Engineer: This site on a bacterial NIPSNAP domain-containing protein mixes charged side chains with aromatic and aliphatic ones, across helices and strands. How does a nanobody satisfy both kinds of chemistry?

The target is MLHLMYLLKPTQKAHLDMTAFWHWVEKRDEWFYRTLEMTGERRWYVRTIGDNVHCLEHYVTFADEAAWGQYRSAVSKLCKDPEWEKIRTEQSLWWEILDSSLLNDAPFIVNLRK

The starting nanobody is QVQLQESGGGTVQPGGSLKLSCSAAPEIAFRIRNMGWFRQAPGQEREFVAGINPSGRKAYYADSVKGRFTISRDNAMNAVYLQMNSVKAEDTAVYYCAAGVADFHIYDEADVDYWGQGTQVTVSS

The two are predicted to dock like this:
């Protein structure tokens, strides 16, 4: 299983109204992924200790490399649609993308019951 | 029509320095997010060299060039640069400018939406 991670820093605008920021994040999550059926579970975290405190970590999961490939292709195609791209680029009012990475599962299985 | 244009390639001695430049055409510049450099040596597959996020604050490198090469970008000029220091014979390749339209980092060819034509770098004594 693969996991795409984003590290996101809220802007000064976001800090002036964190309630509006979180409302926007929730709506954006629904909008961004509504047609991206190759994606699995999504998670959102806020960093509380360490570097980049108060930045968000966002994870999206893919079953395999084929699903990841379909995601890359689908997003590239959507980014060429002017109406979709207009909405996507509004994100710069609310956050800066500091980092992204792709992770594979570690080569062992955690038996959680289970 | 050229969407990404490289310059600055040439011949350099081992241990020397060279700076590559790449500019994005205005018609794609607003769409570009991550930018970077790939290279292809004769008889080899094209490989990732360096990438940089949209703000220019996060640079990322292949292990083979880390500490020797520096990527930077100038968003006012829609340009990305590769400063190559302490060059080695192994750095001889055609260097390609690369750009992606999605928000994730570019690490392999499938992440890239726009390619430059390539510029030759030759490291010879």

Analyst: Every structure and change in binding here is a prediction, not a measurement. Numbering runs sequentially along each chain, with no antibody scheme. The binder's CDR2 lies against target strand residues E96 to D99, while CDR3 reaches both that strand and the helices. Each design is compared with the incumbent, the best so far.

Engineer: Could S55R in CDR2, with D103T and Y114S in CDR3, give the binder a tighter hold?

Analyst: No, a much looser hold is predicted. Originally, binder S55 hydrogen-bonds to target E96, binder D103 forms a salt bridge with target R88, and binder Y114 grazes target K80. Threonine cannot keep that bridge, but the variant has no reliable pose and no single substitution can be blamed.

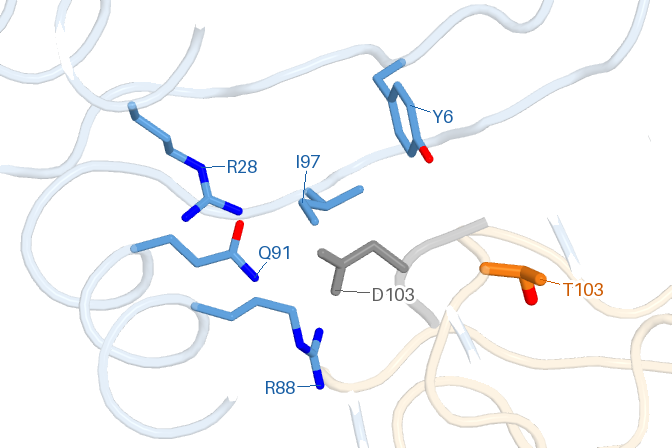
D103T is laid onto the earlier pose near target R28, R88 and Q91, with the old side chain gray, the new orange and target residues blue. Dashes in these pictures mark polar contacts in a single prediction; the text goes by what most predictions agree on, which may be fewer bonds.

Engineer: Is binding enhanced by R31V in CDR1, together with K58N in CDR2 and D103Y?

Analyst: No, predicted binding is greatly diminished, and the placement is uncertain. Binder R31 starts with only glancing contacts, but K58 pairs with target D99. Removing the charges of both K58 and D103 plausibly costs two salt bridges.

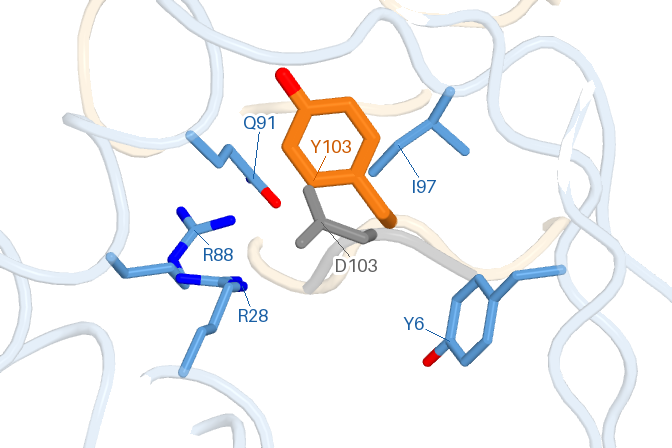
D103Y is overlaid on the earlier pose beside target Y6, R88 and Q91.

Engineer: Would H105W in CDR3 likely compromise the hold?

Analyst: Yes, severely, by prediction. Binder H105 hydrogen-bonds to target D99 and S100. The bulkier tryptophan may not fit this arrangement, though there is no dependable pose to show why.

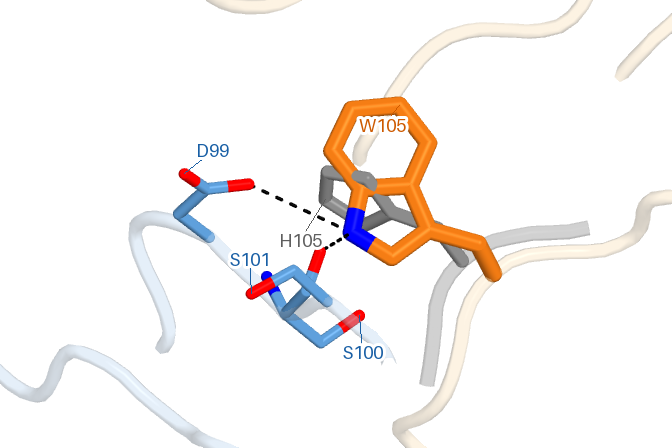
H105W is shown with target D99, S100 and S101.

Engineer: Could D103E tighten the hold?

Analyst: No, a looser hold is expected. Glutamate keeps the charge that binder D103 offers target R88 and adds a methylene. With the pose unresolved, contacts do not explain the loss.

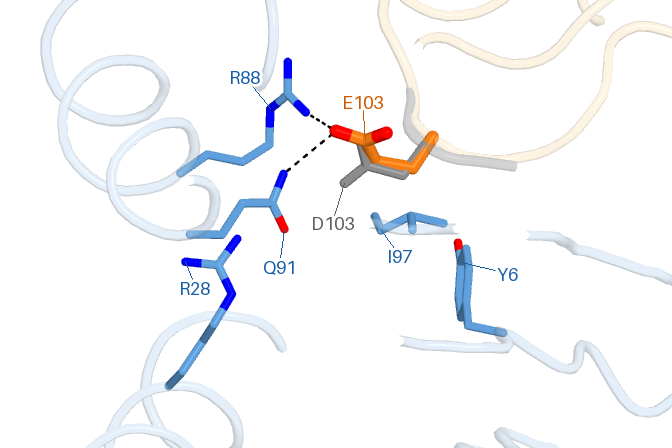
D103E is shown among target R28, R88 and Q91.

Engineer: Is binding enhanced by combining D103E with N53F in CDR2 and A110L in CDR3?

Analyst: Yes, greatly enhanced in the prediction, making this the incumbent. Binder F53 trades asparagine's hydrogen bonds to the backbone of target I97 and L98 for packing along I97 to S100. Binder E103 keeps the R88 bridge and Q91 hydrogen bond, and now packs against target Y6. Binder L110 rests on target R72, which alanine only brushed. Since D103E alone fares worse, context evidently matters.

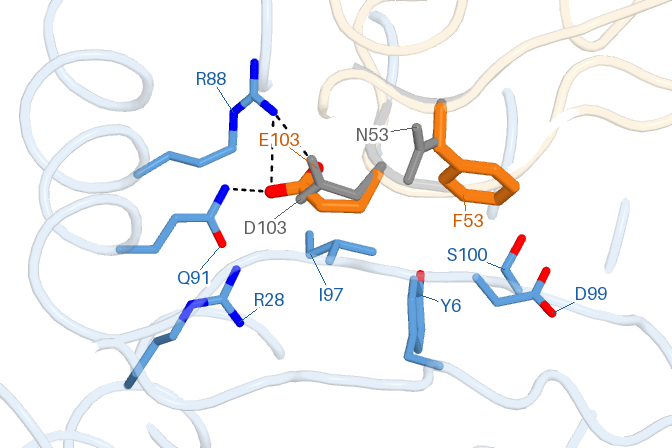
D103E and N53F are shown with target Y6, R88, Q91, I97 and D99.

Engineer: Would F104Y in CDR3 likely compromise the hold?

Analyst: Unlikely; the modelled hold tightens, and this substitution carries forward. Both rings pack against target L4, W68, Y71 and R72. Tyrosine preserves that aromatic fit, but the unchanged contacts do not reveal what its hydroxyl adds.

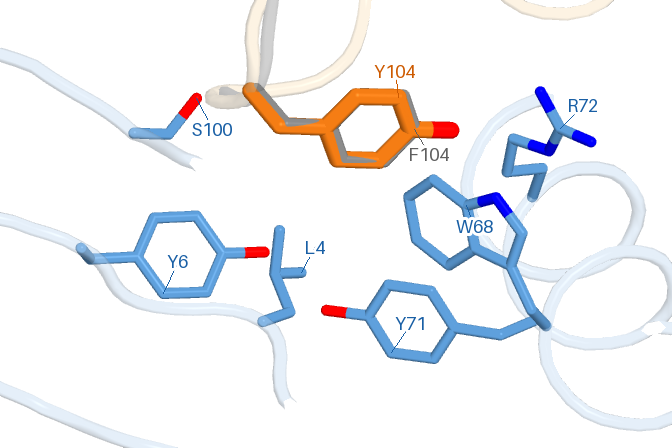
F104Y is shown among target L4, W68, Y71 and R72.

Engineer: Could K58L give a tighter hold?

Analyst: No, the computed hold is far looser. Leucine still packs against target D99 but cannot form lysine's salt bridge. Setting a nonpolar group beside that carboxylate is the probable cost.

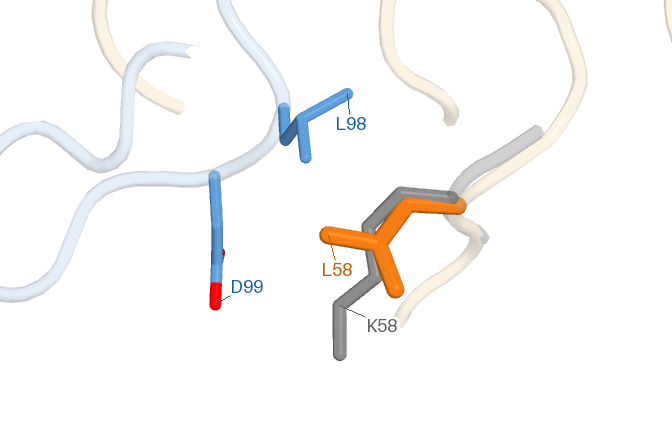
K58L is shown beside target L98 and D99.

Engineer: Is binding enhanced by R31Y, Y104I and Y114L together?

Analyst: No, it is predicted to fall sharply, with no trustworthy pose. In the incumbent, binder R31 lies against target K80, and Y114 just reaches it. Isoleucine removes the Y104 ring from its aromatic neighbours, a plausible cause that this design does not isolate.

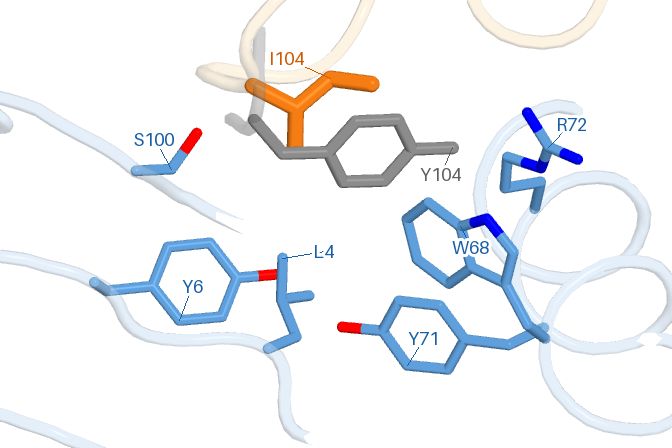
Y104I is superimposed on the earlier pose near target W68, Y71 and R72.

Engineer: Would R33L in CDR1 likely compromise the hold?

Analyst: Yes, the expected loss is large. Binder R33 sits near the like charge of target R88, but also bridges to target E85. Leucine removes both interactions and scarcely reaches R88. The binder shifts, bringing its I32 onto target T89, Q91 and S92 while its E103 loses packing on R88. The arginine seems to help set the pose.

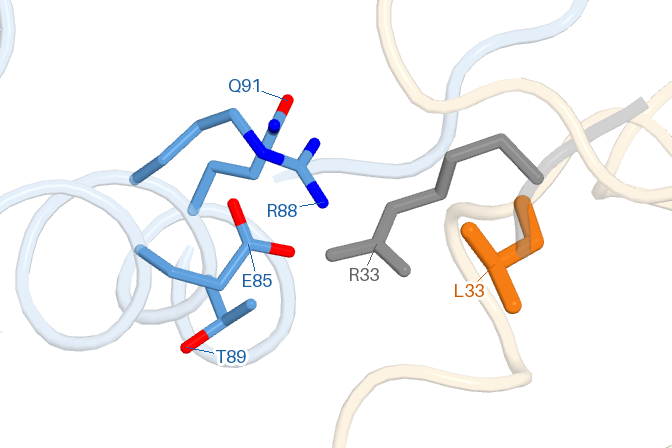
R33L is shown with target E85, R88, T89 and Q91.

Engineer: Could R33I, F53L and Y104P tighten the hold?

Analyst: No, they are predicted to loosen it greatly. Binder I33 loses the bridge to target E85, and L53 packs only on target D99. Binder P104 keeps target L4 and W68 but swaps Y71 and R72 for S100 and S101. The pose moves again, and CDR2 loses its bonds to target E96. Any of the three could contribute.

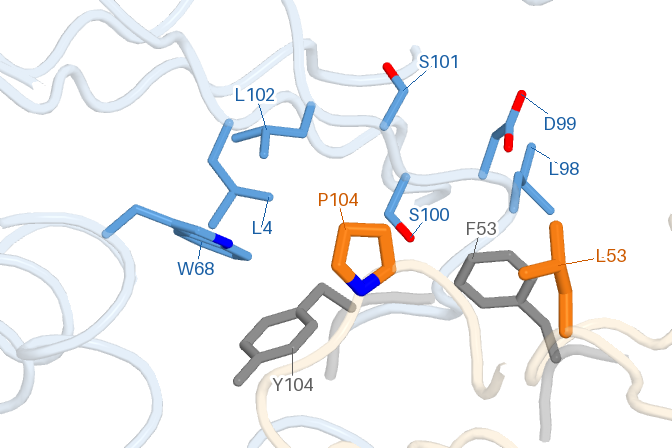
Y104P and F53L are shown with target L4, W68, D99 and S100.

Engineer: Is binding enhanced by the reversion F53N?

Analyst: No, it is strongly diminished in the model. Asparagine regains its hydrogen bonds to the backbone of target I97 and L98 but gives up the ring's broad packing, and binder H105 loses contact with target S101. This isolates position 53: here, covering the strand appears worth more than those bonds.

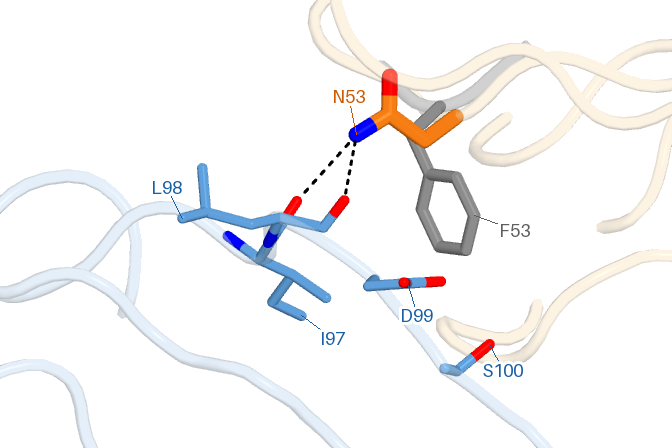
F53N is shown along target I97, L98, D99 and S100.

Engineer: Would R33L, E103D and H105D likely compromise the hold?

Analyst: Yes, heavily, according to the prediction. The pose shifts and binder L33 again lacks the bridge to target E85. The shorter D103 loses glutamate's bridges to target R28 and R88, while D105 hardly meets target S100, where histidine hydrogen-bonds. R33L is already costly alone, so the other two cannot be judged separately.

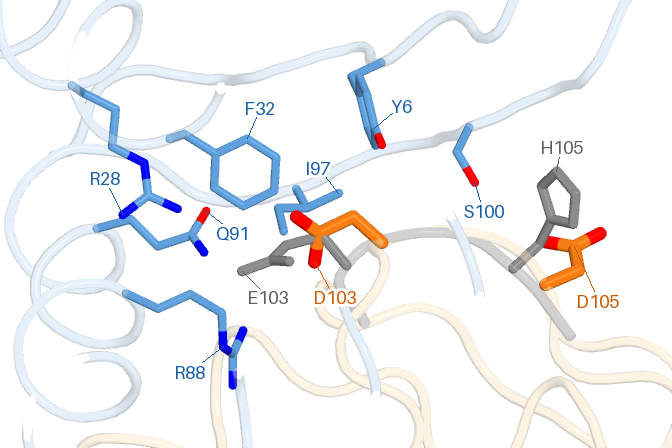
E103D and H105D are shown with target R28, R88, Q91 and S100.

Engineer: Could H105W give the current incumbent a tighter hold?

Analyst: Yes, a tighter hold is predicted, and this becomes the incumbent. Binder W105 gives up the hydrogen bonds to target S100, still packs on S100 and S101, and extends to L4, W68 and L102, a nonpolar patch suited to an indole. Binder F30 and R31 gain helix contacts, while CDR2 loses bonds to target E96. The same substitution fares far worse in the starting design, so the intervening changes presumably let it fit.

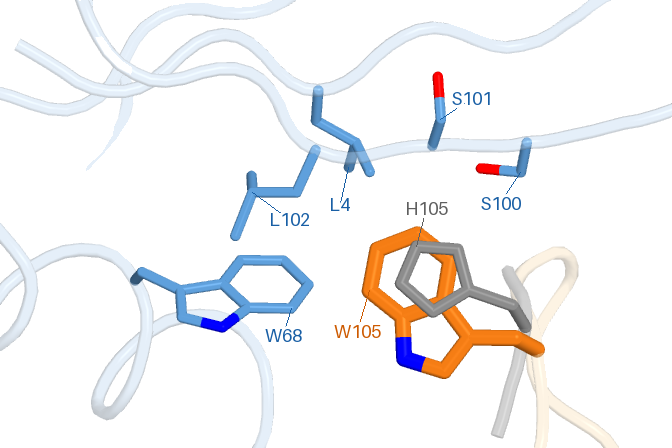
H105W is shown among target L4, W68, S100, S101 and L102.

Engineer: Is binding enhanced by F53L and K58V, with V101D in CDR3?

Analyst: No, computed binding drops steeply and no pose is convincing. Binder F53 and K58 both pack against target D99 in the incumbent, and binder V101 against target C79. Shrinking the first two and charging the third could each hurt.

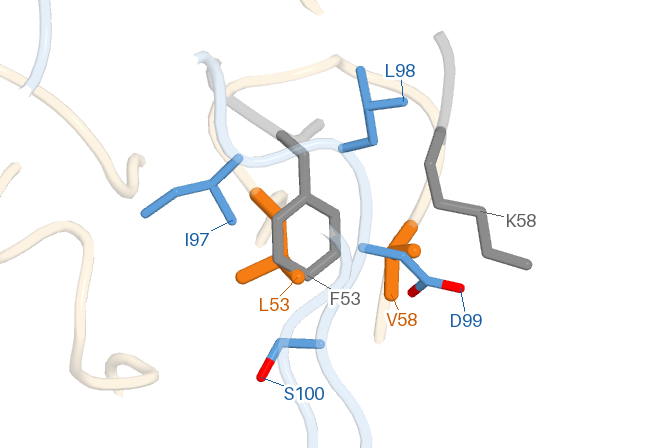
F53L and K58V are shown beside target L98, D99 and S100.

Engineer: Would R31W likely compromise the hold?

Analyst: Yes, a large loss is predicted. Binder R31 now bridges to target E85 and hydrogen-bonds to the backbone of target C79. Tryptophan packs on E85 and T89 but keeps neither bond, and binder S55 loses its bonds to target I97. Bulk apparently cannot replace those polar contacts.

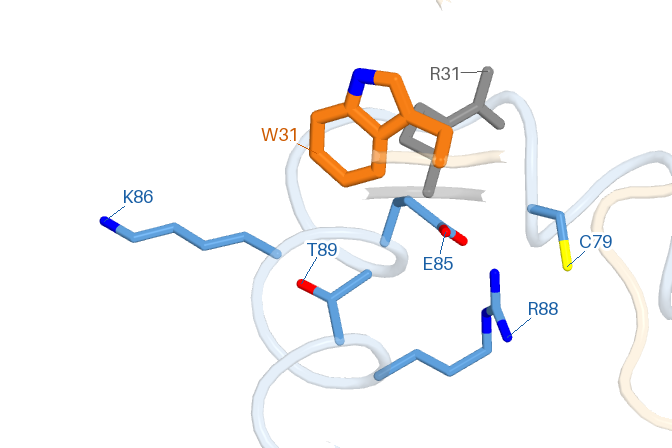
R31W is shown near target C79, E85, R88 and T89.

Engineer: Could R31N tighten the hold?

Analyst: No, the modelled hold is much looser. Asparagine hydrogen-bonds to target E85 and keeps the backbone bond to R88, but loses the salt bridge and the bond to C79. Alongside the tryptophan result, this suggests that arginine's charge and reach matter.

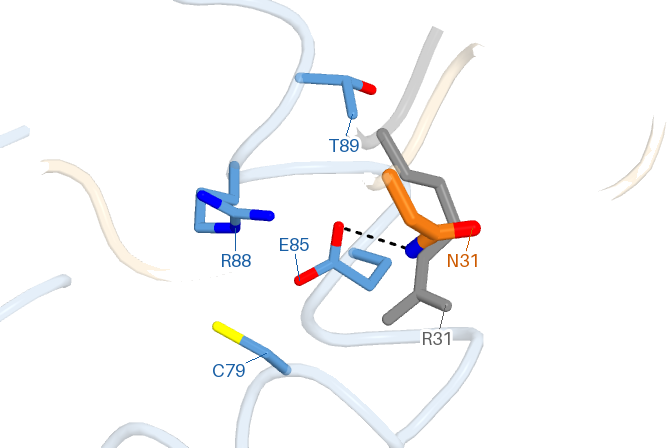
R31N is shown beside target C79, E85 and R88.

Engineer: Is binding enhanced by F53L alone?

Analyst: No, it is expected to be greatly diminished. Phenylalanine spans target L98, D99 and S100, whereas leucine reaches only D99, and binder S55 loses its bonds to the target I97 backbone. As with asparagine, the smaller side chain seems to cover too little strand.

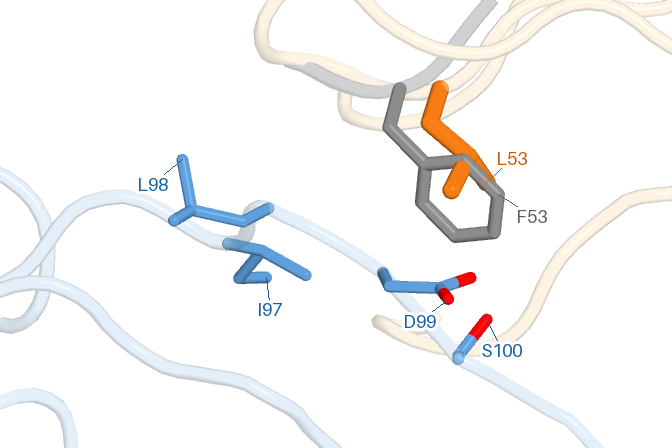
F53L is shown along target I97, L98, D99 and S100.

Engineer: Which design is best overall?

Analyst: The one carrying N53F, D103E, F104Y, H105W and A110L. It is predicted to bind far better than the start, with a confidently modelled interface.

Its sequence is QVQLQESGGGTVQPGGSLKLSCSAAPEIAFRIRNMGWFRQAPGQEREFVAGIFPSGRKAYYADSVKGRFTISRDNAMNAVYLQMNSVKAEDTAVYYCAAGVAEYWIYDELDVDYWGQGTQVTVSS

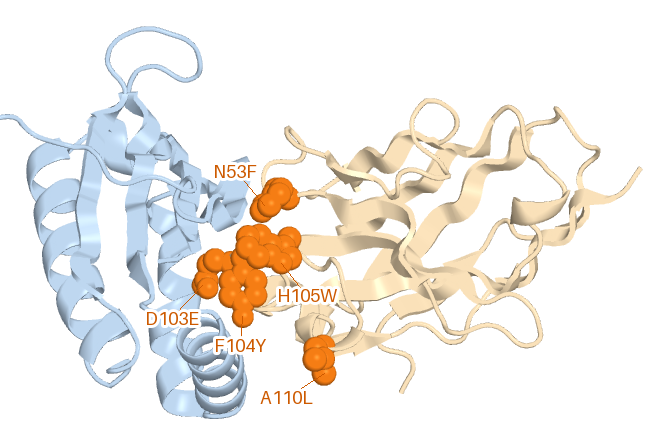
The whole final complex shows the target in pale blue, the binder in pale orange and the side chains that differ from the start as orange spheres.

Engineer: What does this target want from a binder?

Analyst: The predictions favor aromatic packing flanked by complementary charges. Binder F53 covers target L98 to S100, Y104 meets target W68, and W105 occupies the patch around target L4 and L102. Binder E103 pairs with target R28 and R88, R31 with target E85, and D108 and D111 with target R72, although those two aspartates are never varied.

The predictions also favor keeping binder R33 and K58, even though their salt bridges are absent from the last incumbent's model. They disfavor leucine at either position, smaller side chains at 53, and neutral replacements at 31. E103 and W105 appear to need the right neighbours, since each alone weakens the starting design's predicted binding.